Reading a minibinder interface on a YncE family protein

The starting design is a 91-residue minibinder that lays its third strand alongside a strand of its target, a YncE family protein from Sulfolobaceae. Every structure and binding effect described here is computed, not measured.

Target sequence: MPNTFIKEDEDPEYDIFVSTDNVVIYLDLRWKELEYNRVKINTDGNKIYITDSINNRIIKVISLPIRIDPLTLTYKHKNGIFILQGNKLN

Starting design: GIKITVKIEIGKDENGRKKARLNIYLTDEDDPDDERYYIVNMSENPKRKKPRPMDEFVERSLELLPDDVDEDEARKILREAFDEAMKKLKQ

The two are predicted to dock like this:
């Protein structure tokens, strides 16, 4: 498994918003100062894994309060804020 | 009308970062079987130099809610819940 230890000052802020049909996550990567096309985001439906695609290190693991359909995970970014979205299961 | 209730739970994520879960319940007083439920999680950054911008967080939370909710009432309740959550995160 990749190293999941994240230093406190490298630990990005995030907020999770659960609506009737979907989950939206705002992830603040402004403090990382990295090219955003290096950010790789995957999910198993219970957790979101954010990794740096160049060195394959974990940037953050976010545990979801409800399960999502992994195939519906999408994301975009603006000004260092990543907005992730996935549909709730059922 | 629509009654808005917020319940706050404090916890930690997998990295030990404190977080607050705001459980938002909407109950239609004219249809008590119709309860709608929303969740907002907010994390704490102990290195934050300035307080979190309450207005931005409140507006994002307000966007979750359906159109039949009184926007001014919801904003007031959410602002109060955010303030309480931040106090609990600091305990």
């Amino acid at each position: 498994m990749p190293n999941t230890f994240i230093k406190e000052d490298e630990d990005p802020e995030y907020d999770i918003f659960v609506s009737t049909d979907n989950v939206v996550i705002y992830l603040d990567l402004r403090w990382k100062e990295l090219e955003y096309n290096r950010v790789k985001i995957n999910t198993d439906g219970n957790k979101i894994y954010i990794t740096d695609s160049i060195n394959n290190r974990i940037i953050k693991v976010i545990s979801l309060p409800i399960r999502i359909d992994p195939l519906t995970l999408t994301y975009k970014h603006k000004n260092g804020i990543f907005i992730l979205q996935g549909n709730k299961l059922n | 009308g629509i009654k808005i209730t917020v319940k706050i739970e404090i916890g930690k994520d997998e990295n030990g970062r404190k977080k607050a879960r705001l459980n938002i319940y909407l109950t239609d007083e004219d249809d008590p079987d119709d309860e709608r439920y929303y969740i907002v999680n907010m994390s704490e950054n102990p290195k934050r130099k300035k307080p979190r911008p309450m207005d931005e967080f409140v507006e994002r939370s307000l966007e979750l809610l359906p159109d039949d909710v009184d926007e001014d009432e919801a904003r007031k309740i959410l602002r109060e819940a955010f303030d309480e959550a931040m106090k609990k995160l600091k305990q």

Binder Ile39, Asn41 and Ser43 make backbone hydrogen bonds with target Val18, Ile16 and Tyr14. The binder's first helix covers target Phe17 with Phe57, Arg60 and Leu64. Around this core, binder acids meet target lysines and binder arginines meet target acids. Each step alters the current lead, the best design so far.

1. Binder Tyr38 rests on target Ser19, and binder Phe57 on target Asp15 and Phe17. Are Y38F and F57M together predicted to strengthen or weaken binding? To weaken it, and no reliable bound arrangement emerges. One replacement removes a hydroxyl and the other an aromatic ring. Either loss could matter, and this step cannot separate them.

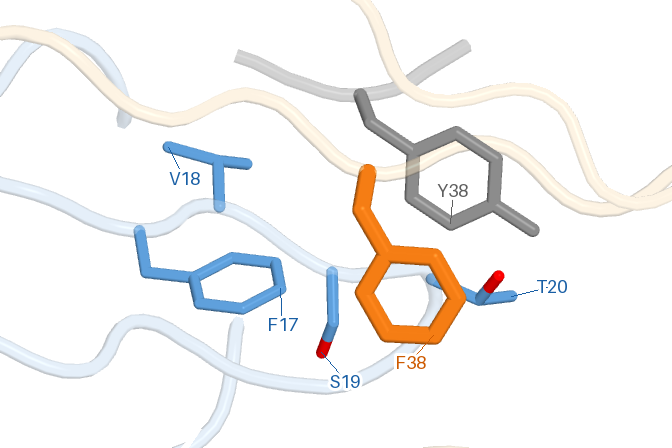
Y38F beside target Phe17, Ser19 and Thr20, with the old side chain gray, the new one orange and target residues blue. Dashes in these pictures mark polar contacts in a single prediction; the text goes by what most predictions agree on, which may be fewer bonds.

2. Binder Leu64 lies against target Phe17 and Ser19. If we introduce L64E, does predicted binding go down? No, it holds about steady, and the starting design stays. The glutamate still touches target Phe17, reaches Val24 and hydrogen bonds to Tyr26. Elsewhere, binder Arg60 gains a salt bridge to target Asp15 while several hydrogen bonds disappear, so gains and losses may cancel.

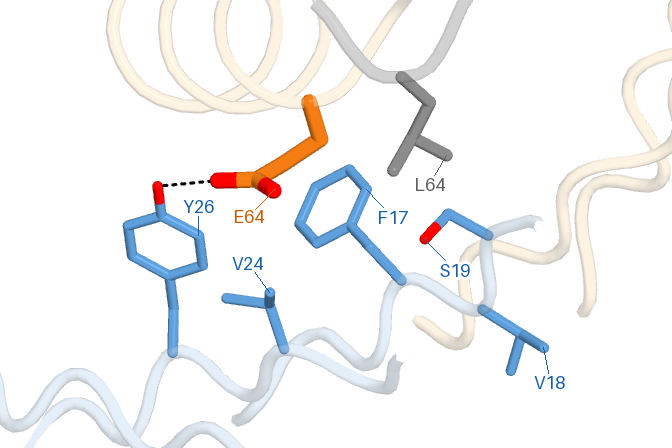
L64E with target Phe17, Ser19, Val24 and Tyr26.

3. Binder Arg60 stretches over target Phe17 and Tyr26. How would you characterise the outcome of R60L? Predicted binding is impaired, with no dependable placement on the target. Leucine might seem a natural partner for aromatic rings, but arginine offers both a long hydrocarbon stem and a charged tip, and this site may need that combination.

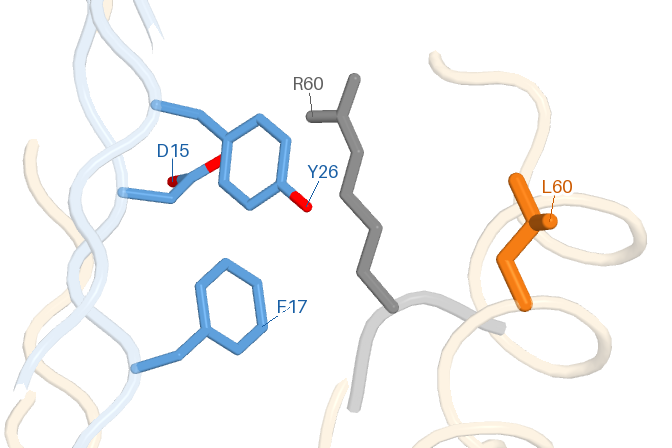
R60L laid onto the earlier design's pose, with target Asp15, Phe17 and Tyr26.

4. Binder Glu14 forms a salt bridge with target Lys47 and a hydrogen bond with target Ser63. Would E14R tighten or loosen the predicted grip? Loosen it, leaving the binding position uncertain. Reversing the charge removes the lysine's partner and probably adds repulsion.

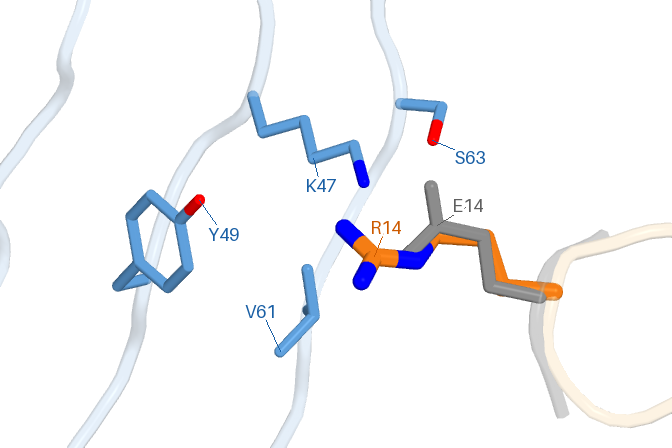
E14R laid onto the earlier design's pose, with target Lys47, Val61 and Ser63.

5. Binder Glu44 sits in a loop and has no lasting contact with the target. Is E44Y predicted to strengthen or weaken binding? To strengthen it greatly, and this variant becomes the current lead. The tyrosine only grazes target Glu13, and binder Tyr38 loses its contact with target Ser19, so the contacts do not explain the gain. Removing a negative charge near an acidic target loop is one possibility.

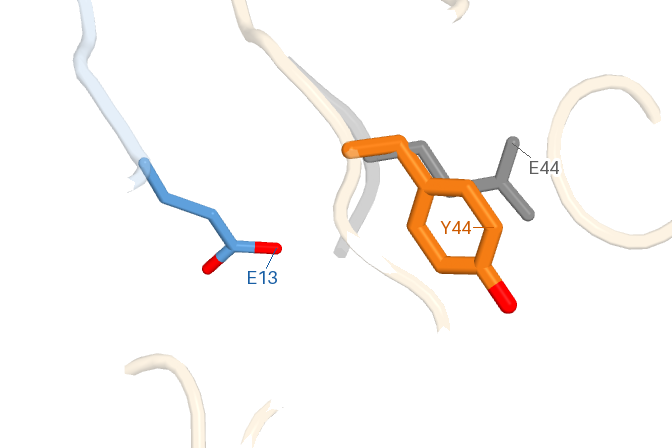
E44Y beside target Glu13.

6. Binder Asn15 hydrogen bonds to target Lys60 and the backbone of Thr4, and touches Ile6. Binder Pro46 just brushes target Glu8. If we introduce N15Y and P46Y, does predicted binding go down? Yes, it drops sharply, and no convincing complex is found. Bulky rings may crowd these loops, or losing proline may relax a useful bend. Neither replacement can be blamed alone.

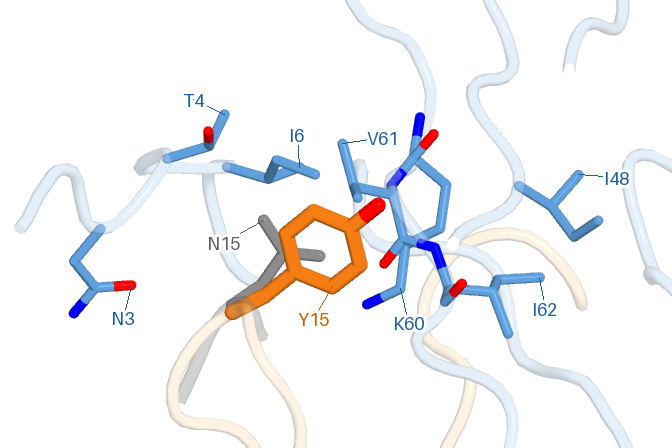
N15Y laid onto the earlier design's pose, with target Thr4, Ile6 and Lys60.

7. Take binder Asn15 again, with its contacts to target Thr4, Ile6 and Lys60. What would you expect from N15D alone? Essentially unchanged predicted binding, so the current lead stands. Aspartate makes a salt bridge with target Lys60, but it gives up the Thr4 and Ile6 contacts and sits near the like charge of target Asp11. The attraction is plausibly offset by those costs.

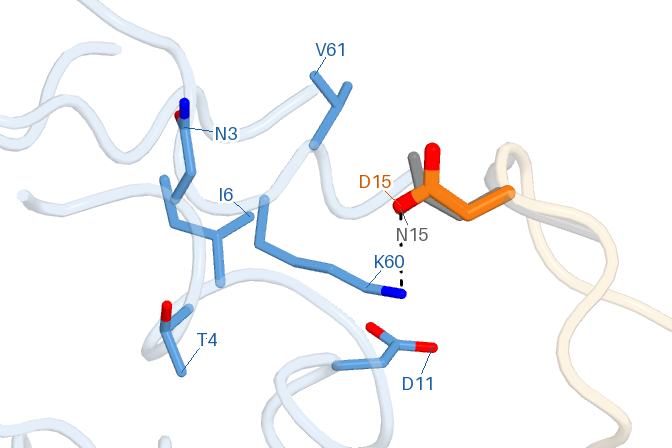
N15D with target Thr4, Ile6, Asp11 and Lys60.

8. Binder Leu64 still leans on target Phe17 and Ser19. Would L64V tighten or loosen the predicted grip? Tighten it, and the replacement joins E44Y in the current lead. Valine keeps those contacts and adds target Val18, while binder Tyr38 returns to target Ser19. The shorter side chain may let the helix settle against the strand. Since glutamate was tolerated here, fit seems to matter more than hydrophobicity alone.

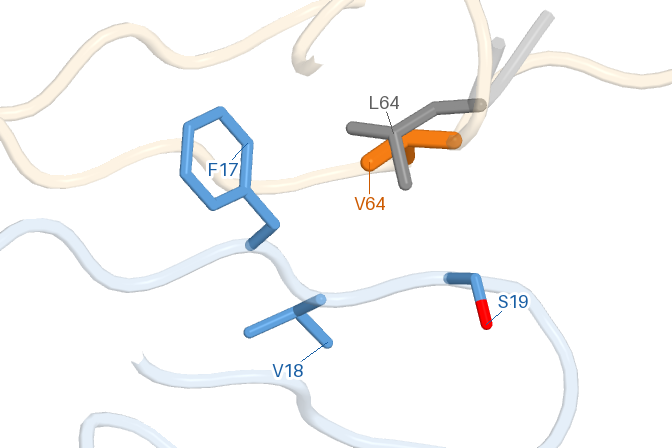
L64V with target Phe17, Val18 and Ser19.

9. Binder Tyr38 now touches target Ser19 and hydrogen bonds to target Thr20. Is Y38R predicted to strengthen or weaken binding? To weaken it severely, with no trustworthy bound position. A flexible, charged chain is probably a poor substitute for a flat ring tipped with a hydroxyl. That would fit step 1, although Phe57 also changed there.

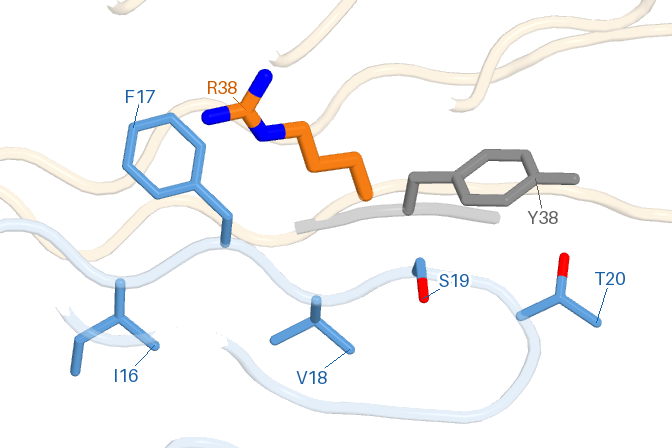
Y38R laid onto the earlier design's pose, with target Val18, Ser19 and Thr20.

10. Binder Asp13 lies near target Asp11, hydrogen bonds to target Tyr14 and forms a salt bridge with target Lys60. If we introduce D13Y, does predicted binding go down? Yes, steeply, and the binder has no well-defined seat. Tyrosine would relieve the repulsion from target Asp11, but it cannot supply a negative charge for the lysine, which appears to count for more.

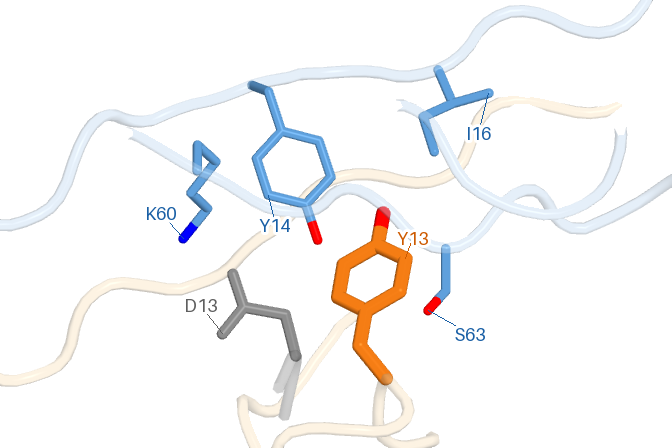
D13Y with target Tyr14, Ile16, Lys60 and Ser63.

11. Binder Glu14 engages target Lys47 and Ser63, while binder Met42 only skims target Tyr14 and Asp15. How would you characterise E14Y with M42H? Predicted binding is heavily impaired. The new tyrosine lies against target Met1 and Val61, and the histidine packs and hydrogen bonds with target Tyr14. The Lys47 salt bridge is gone, however, and binder Val64 leaves target Ser19. Losing the acid is a reasonable suspect given step 4, though the histidine may contribute.

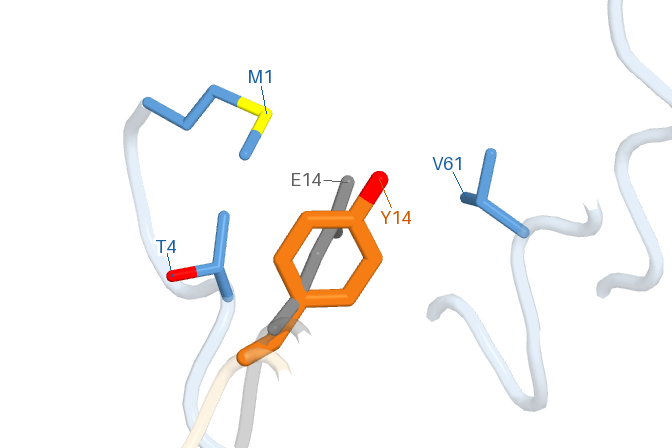
E14Y with target Met1, Thr4 and Val61, the old binder laid onto the new pose.

12. Binder Arg48 forms a salt bridge with target Glu13 but lies near target Arg30, and binder Arg60 covers target Phe17 and Tyr26. Would R48Q with R60F tighten or loosen the predicted grip? Loosen it. Glutamine touches target Glu13 and Trp31 without the salt bridge, and phenylalanine keeps target Phe17 but loses Tyr26. Two positive charges leave an acidic face at once, and either could account for the decline.

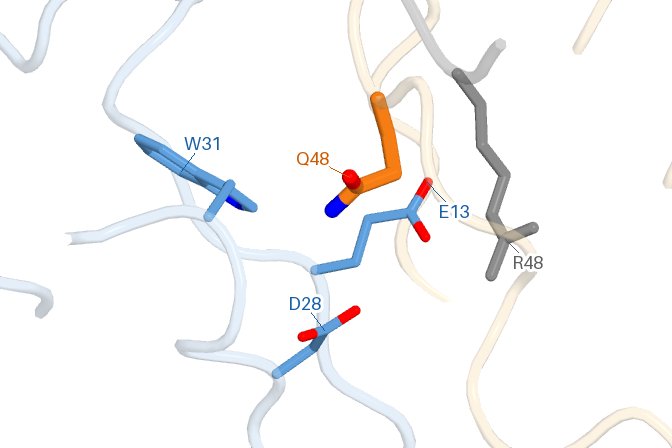
R48Q with target Glu13, Asp28 and Trp31.

13. Binder Ile39 pairs with the backbone of target Val18 and packs against Val18 and Pro65. Is I39L predicted to strengthen or weaken binding? To weaken it. Leucine makes the same contacts, so they offer no explanation. Isoleucine branches close to the backbone and generally favors strands, which may help hold this segment in shape.

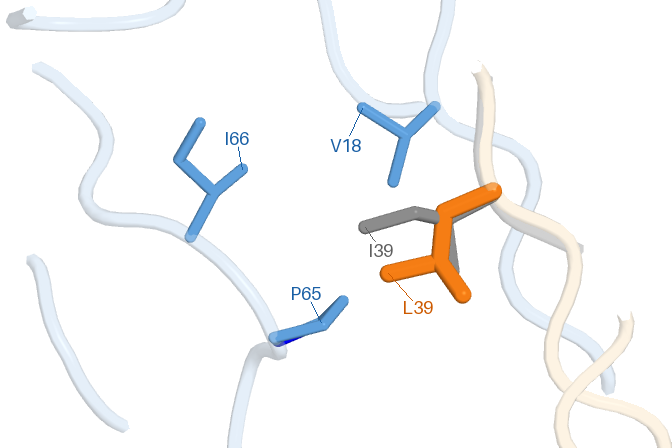
I39L with target Val18, Pro65 and Ile66.

14. Binder Ser43 pairs backbone to backbone with target Tyr14, adds a side-chain hydrogen bond to that backbone, and has a backbone hydrogen bond to target Asp15. If we introduce S43A, does predicted binding go down? Yes, it drops. Alanine preserves the pairing and packing with target Tyr14 but loses the other bonds. The hydroxyl probably helps fasten this end of the strand.

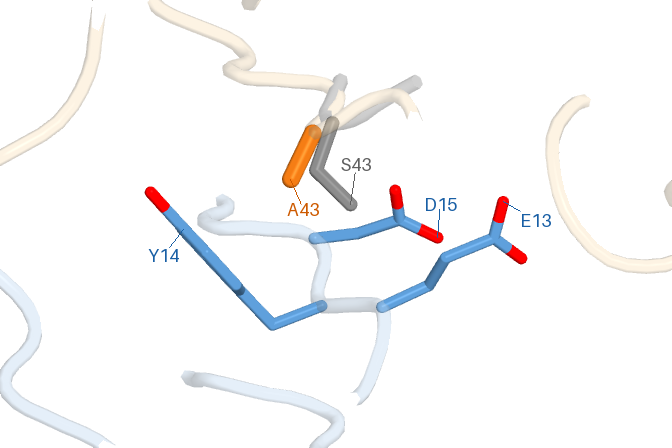
S43A with target Glu13, Tyr14 and Asp15.

15. Return to binder Arg60, lying across target Phe17 and Tyr26. What outcome would you assign to R60M? Impaired predicted binding, even though methionine still reaches both rings. Leucine, phenylalanine (alongside R48Q) and methionine have now all fallen short, which suggests that nonpolar packing is not enough. Arginine's positive tip may suit the aromatic rings and nearby target Asp15.

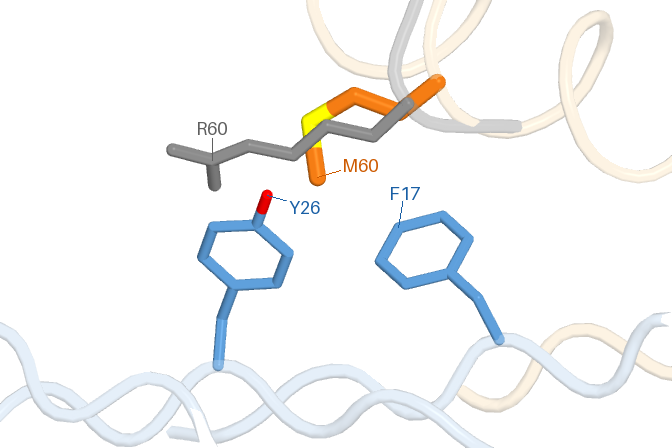
R60M with target Phe17 and Tyr26.

16. Binder Arg17 makes a salt bridge and a hydrogen bond with target Asp11, close to target Lys60. Binder Arg52 forms a salt bridge with target Asp15. Would R17Q with R52D tighten or loosen the predicted grip? Likely neither, and the current lead stays. Glutamine hydrogen bonds to target Asp11 and the backbone of Pro12, while the aspartate finds no steady partner. New hydrogen bonds and less repulsion from target Lys60 may make up for the lost salt bridges.

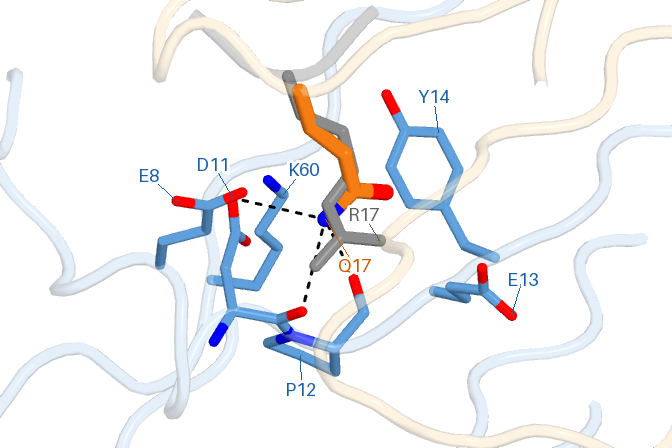
R17Q with target Asp11, Pro12 and Lys60.

17. Binder Asp13 engages target Tyr14 and Lys60, and binder Asn41 pairs with and packs against target Ile16. Are D13E and N41I together predicted to strengthen or weaken binding? To strengthen it substantially, and both enter the current lead. Glutamate keeps the salt bridge and hydrogen bond and adds packing against target Tyr14. Isoleucine keeps the backbone pairing and offers target Ile16 a nonpolar, strand-favoring neighbor. Binder Asn45 also gains hydrogen bonds to the backbone of target Glu8 and Asp11. Both replacements make chemical sense, but the credit cannot be divided.

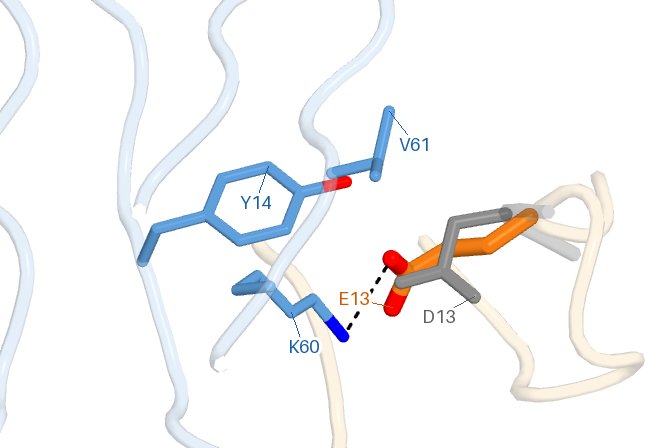
D13E with target Tyr14, Lys60 and Val61.

18. Binder Arg17 now touches target Glu8, hydrogen bonds to its backbone and forms a salt bridge with target Asp11. Binder Met42 makes glancing contact with target Tyr14 and Asp15. If we introduce R17Y and M42E, does predicted binding go down? Yes, it drops. Tyrosine keeps the hydrogen bond but loses the salt bridge, and glutamate brings a like charge near target Asp15. Step 16 did without Arg17 at no net cost, so the repulsion is a plausible cause, though it is not tested alone.

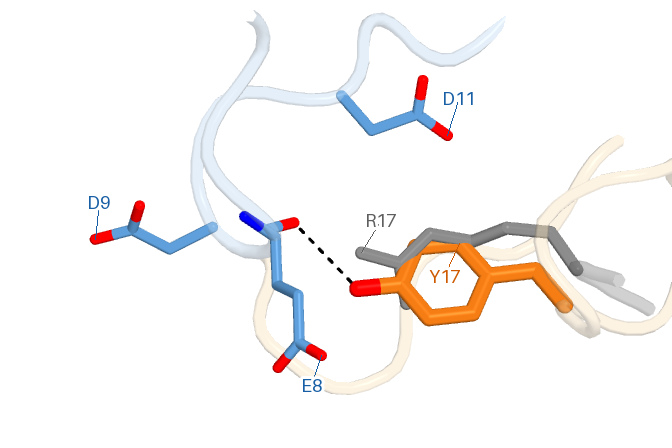
R17Y with target Glu8, Asp9 and Asp11.

19. Binder Arg52 forms salt bridges with target Glu13 and Asp15. How would you characterise R52K? Predicted binding is about unchanged, and the replacement is not kept. Lysine maintains both bridges, with some reshuffling of contacts elsewhere, so either positive side chain seems able to fill this role.

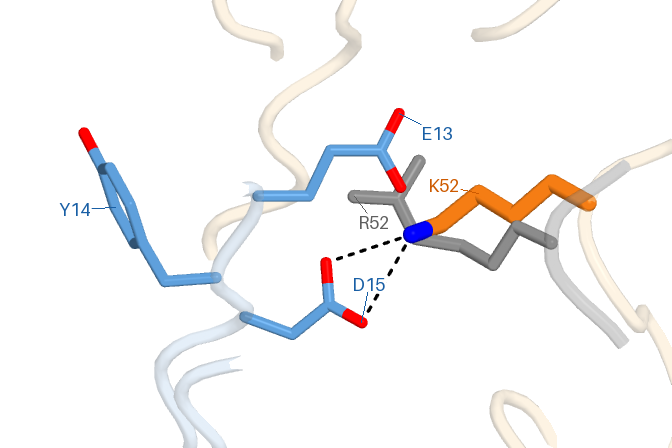
R52K with target Glu13, Tyr14 and Asp15.

The best design overall is the one from step 17, carrying D13E, N41I, E44Y and L64V. Its interface is modelled with confidence, and it is predicted to bind far better than the starting design.

Final design: GIKITVKIEIGKEENGRKKARLNIYLTDEDDPDDERYYIVIMSYNPKRKKPRPMDEFVERSLEVLPDDVDEDEARKILREAFDEAMKKLKQ

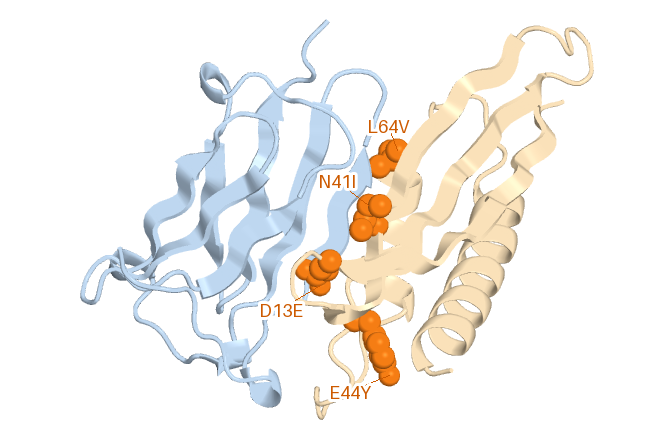
The whole final complex, with the target pale blue, the binder pale orange and side chains that differ from the start as orange spheres.

What, then, does this target want? The predictions favor a binder strand paired with target Tyr14, Ile16 and Val18. On the binder, that means isoleucine rather than leucine at 39, a serine hydroxyl at 43 and tyrosine at 38, with isoleucine at 41 supported only in combination with Glu13. Over target Phe17, they favor arginine at binder position 60 and a compact valine at 64, beside the retained Phe57.

Around that core, the predictions favor acids at binder positions 13 and 14, facing target Lys60 and Lys47, and tyrosine over glutamate at 44. Binder arginines at 17, 48 and 52 meet the target's acidic residues, though 17 and 52 allow some latitude, as does a small polar residue at 15. The changes to avoid are removing the acids at 13 or 14, making 60 nonpolar and putting arginine at 38. Bulky rings at 15 and 46 and either replacement at 42 also look risky, but that evidence comes only from paired changes.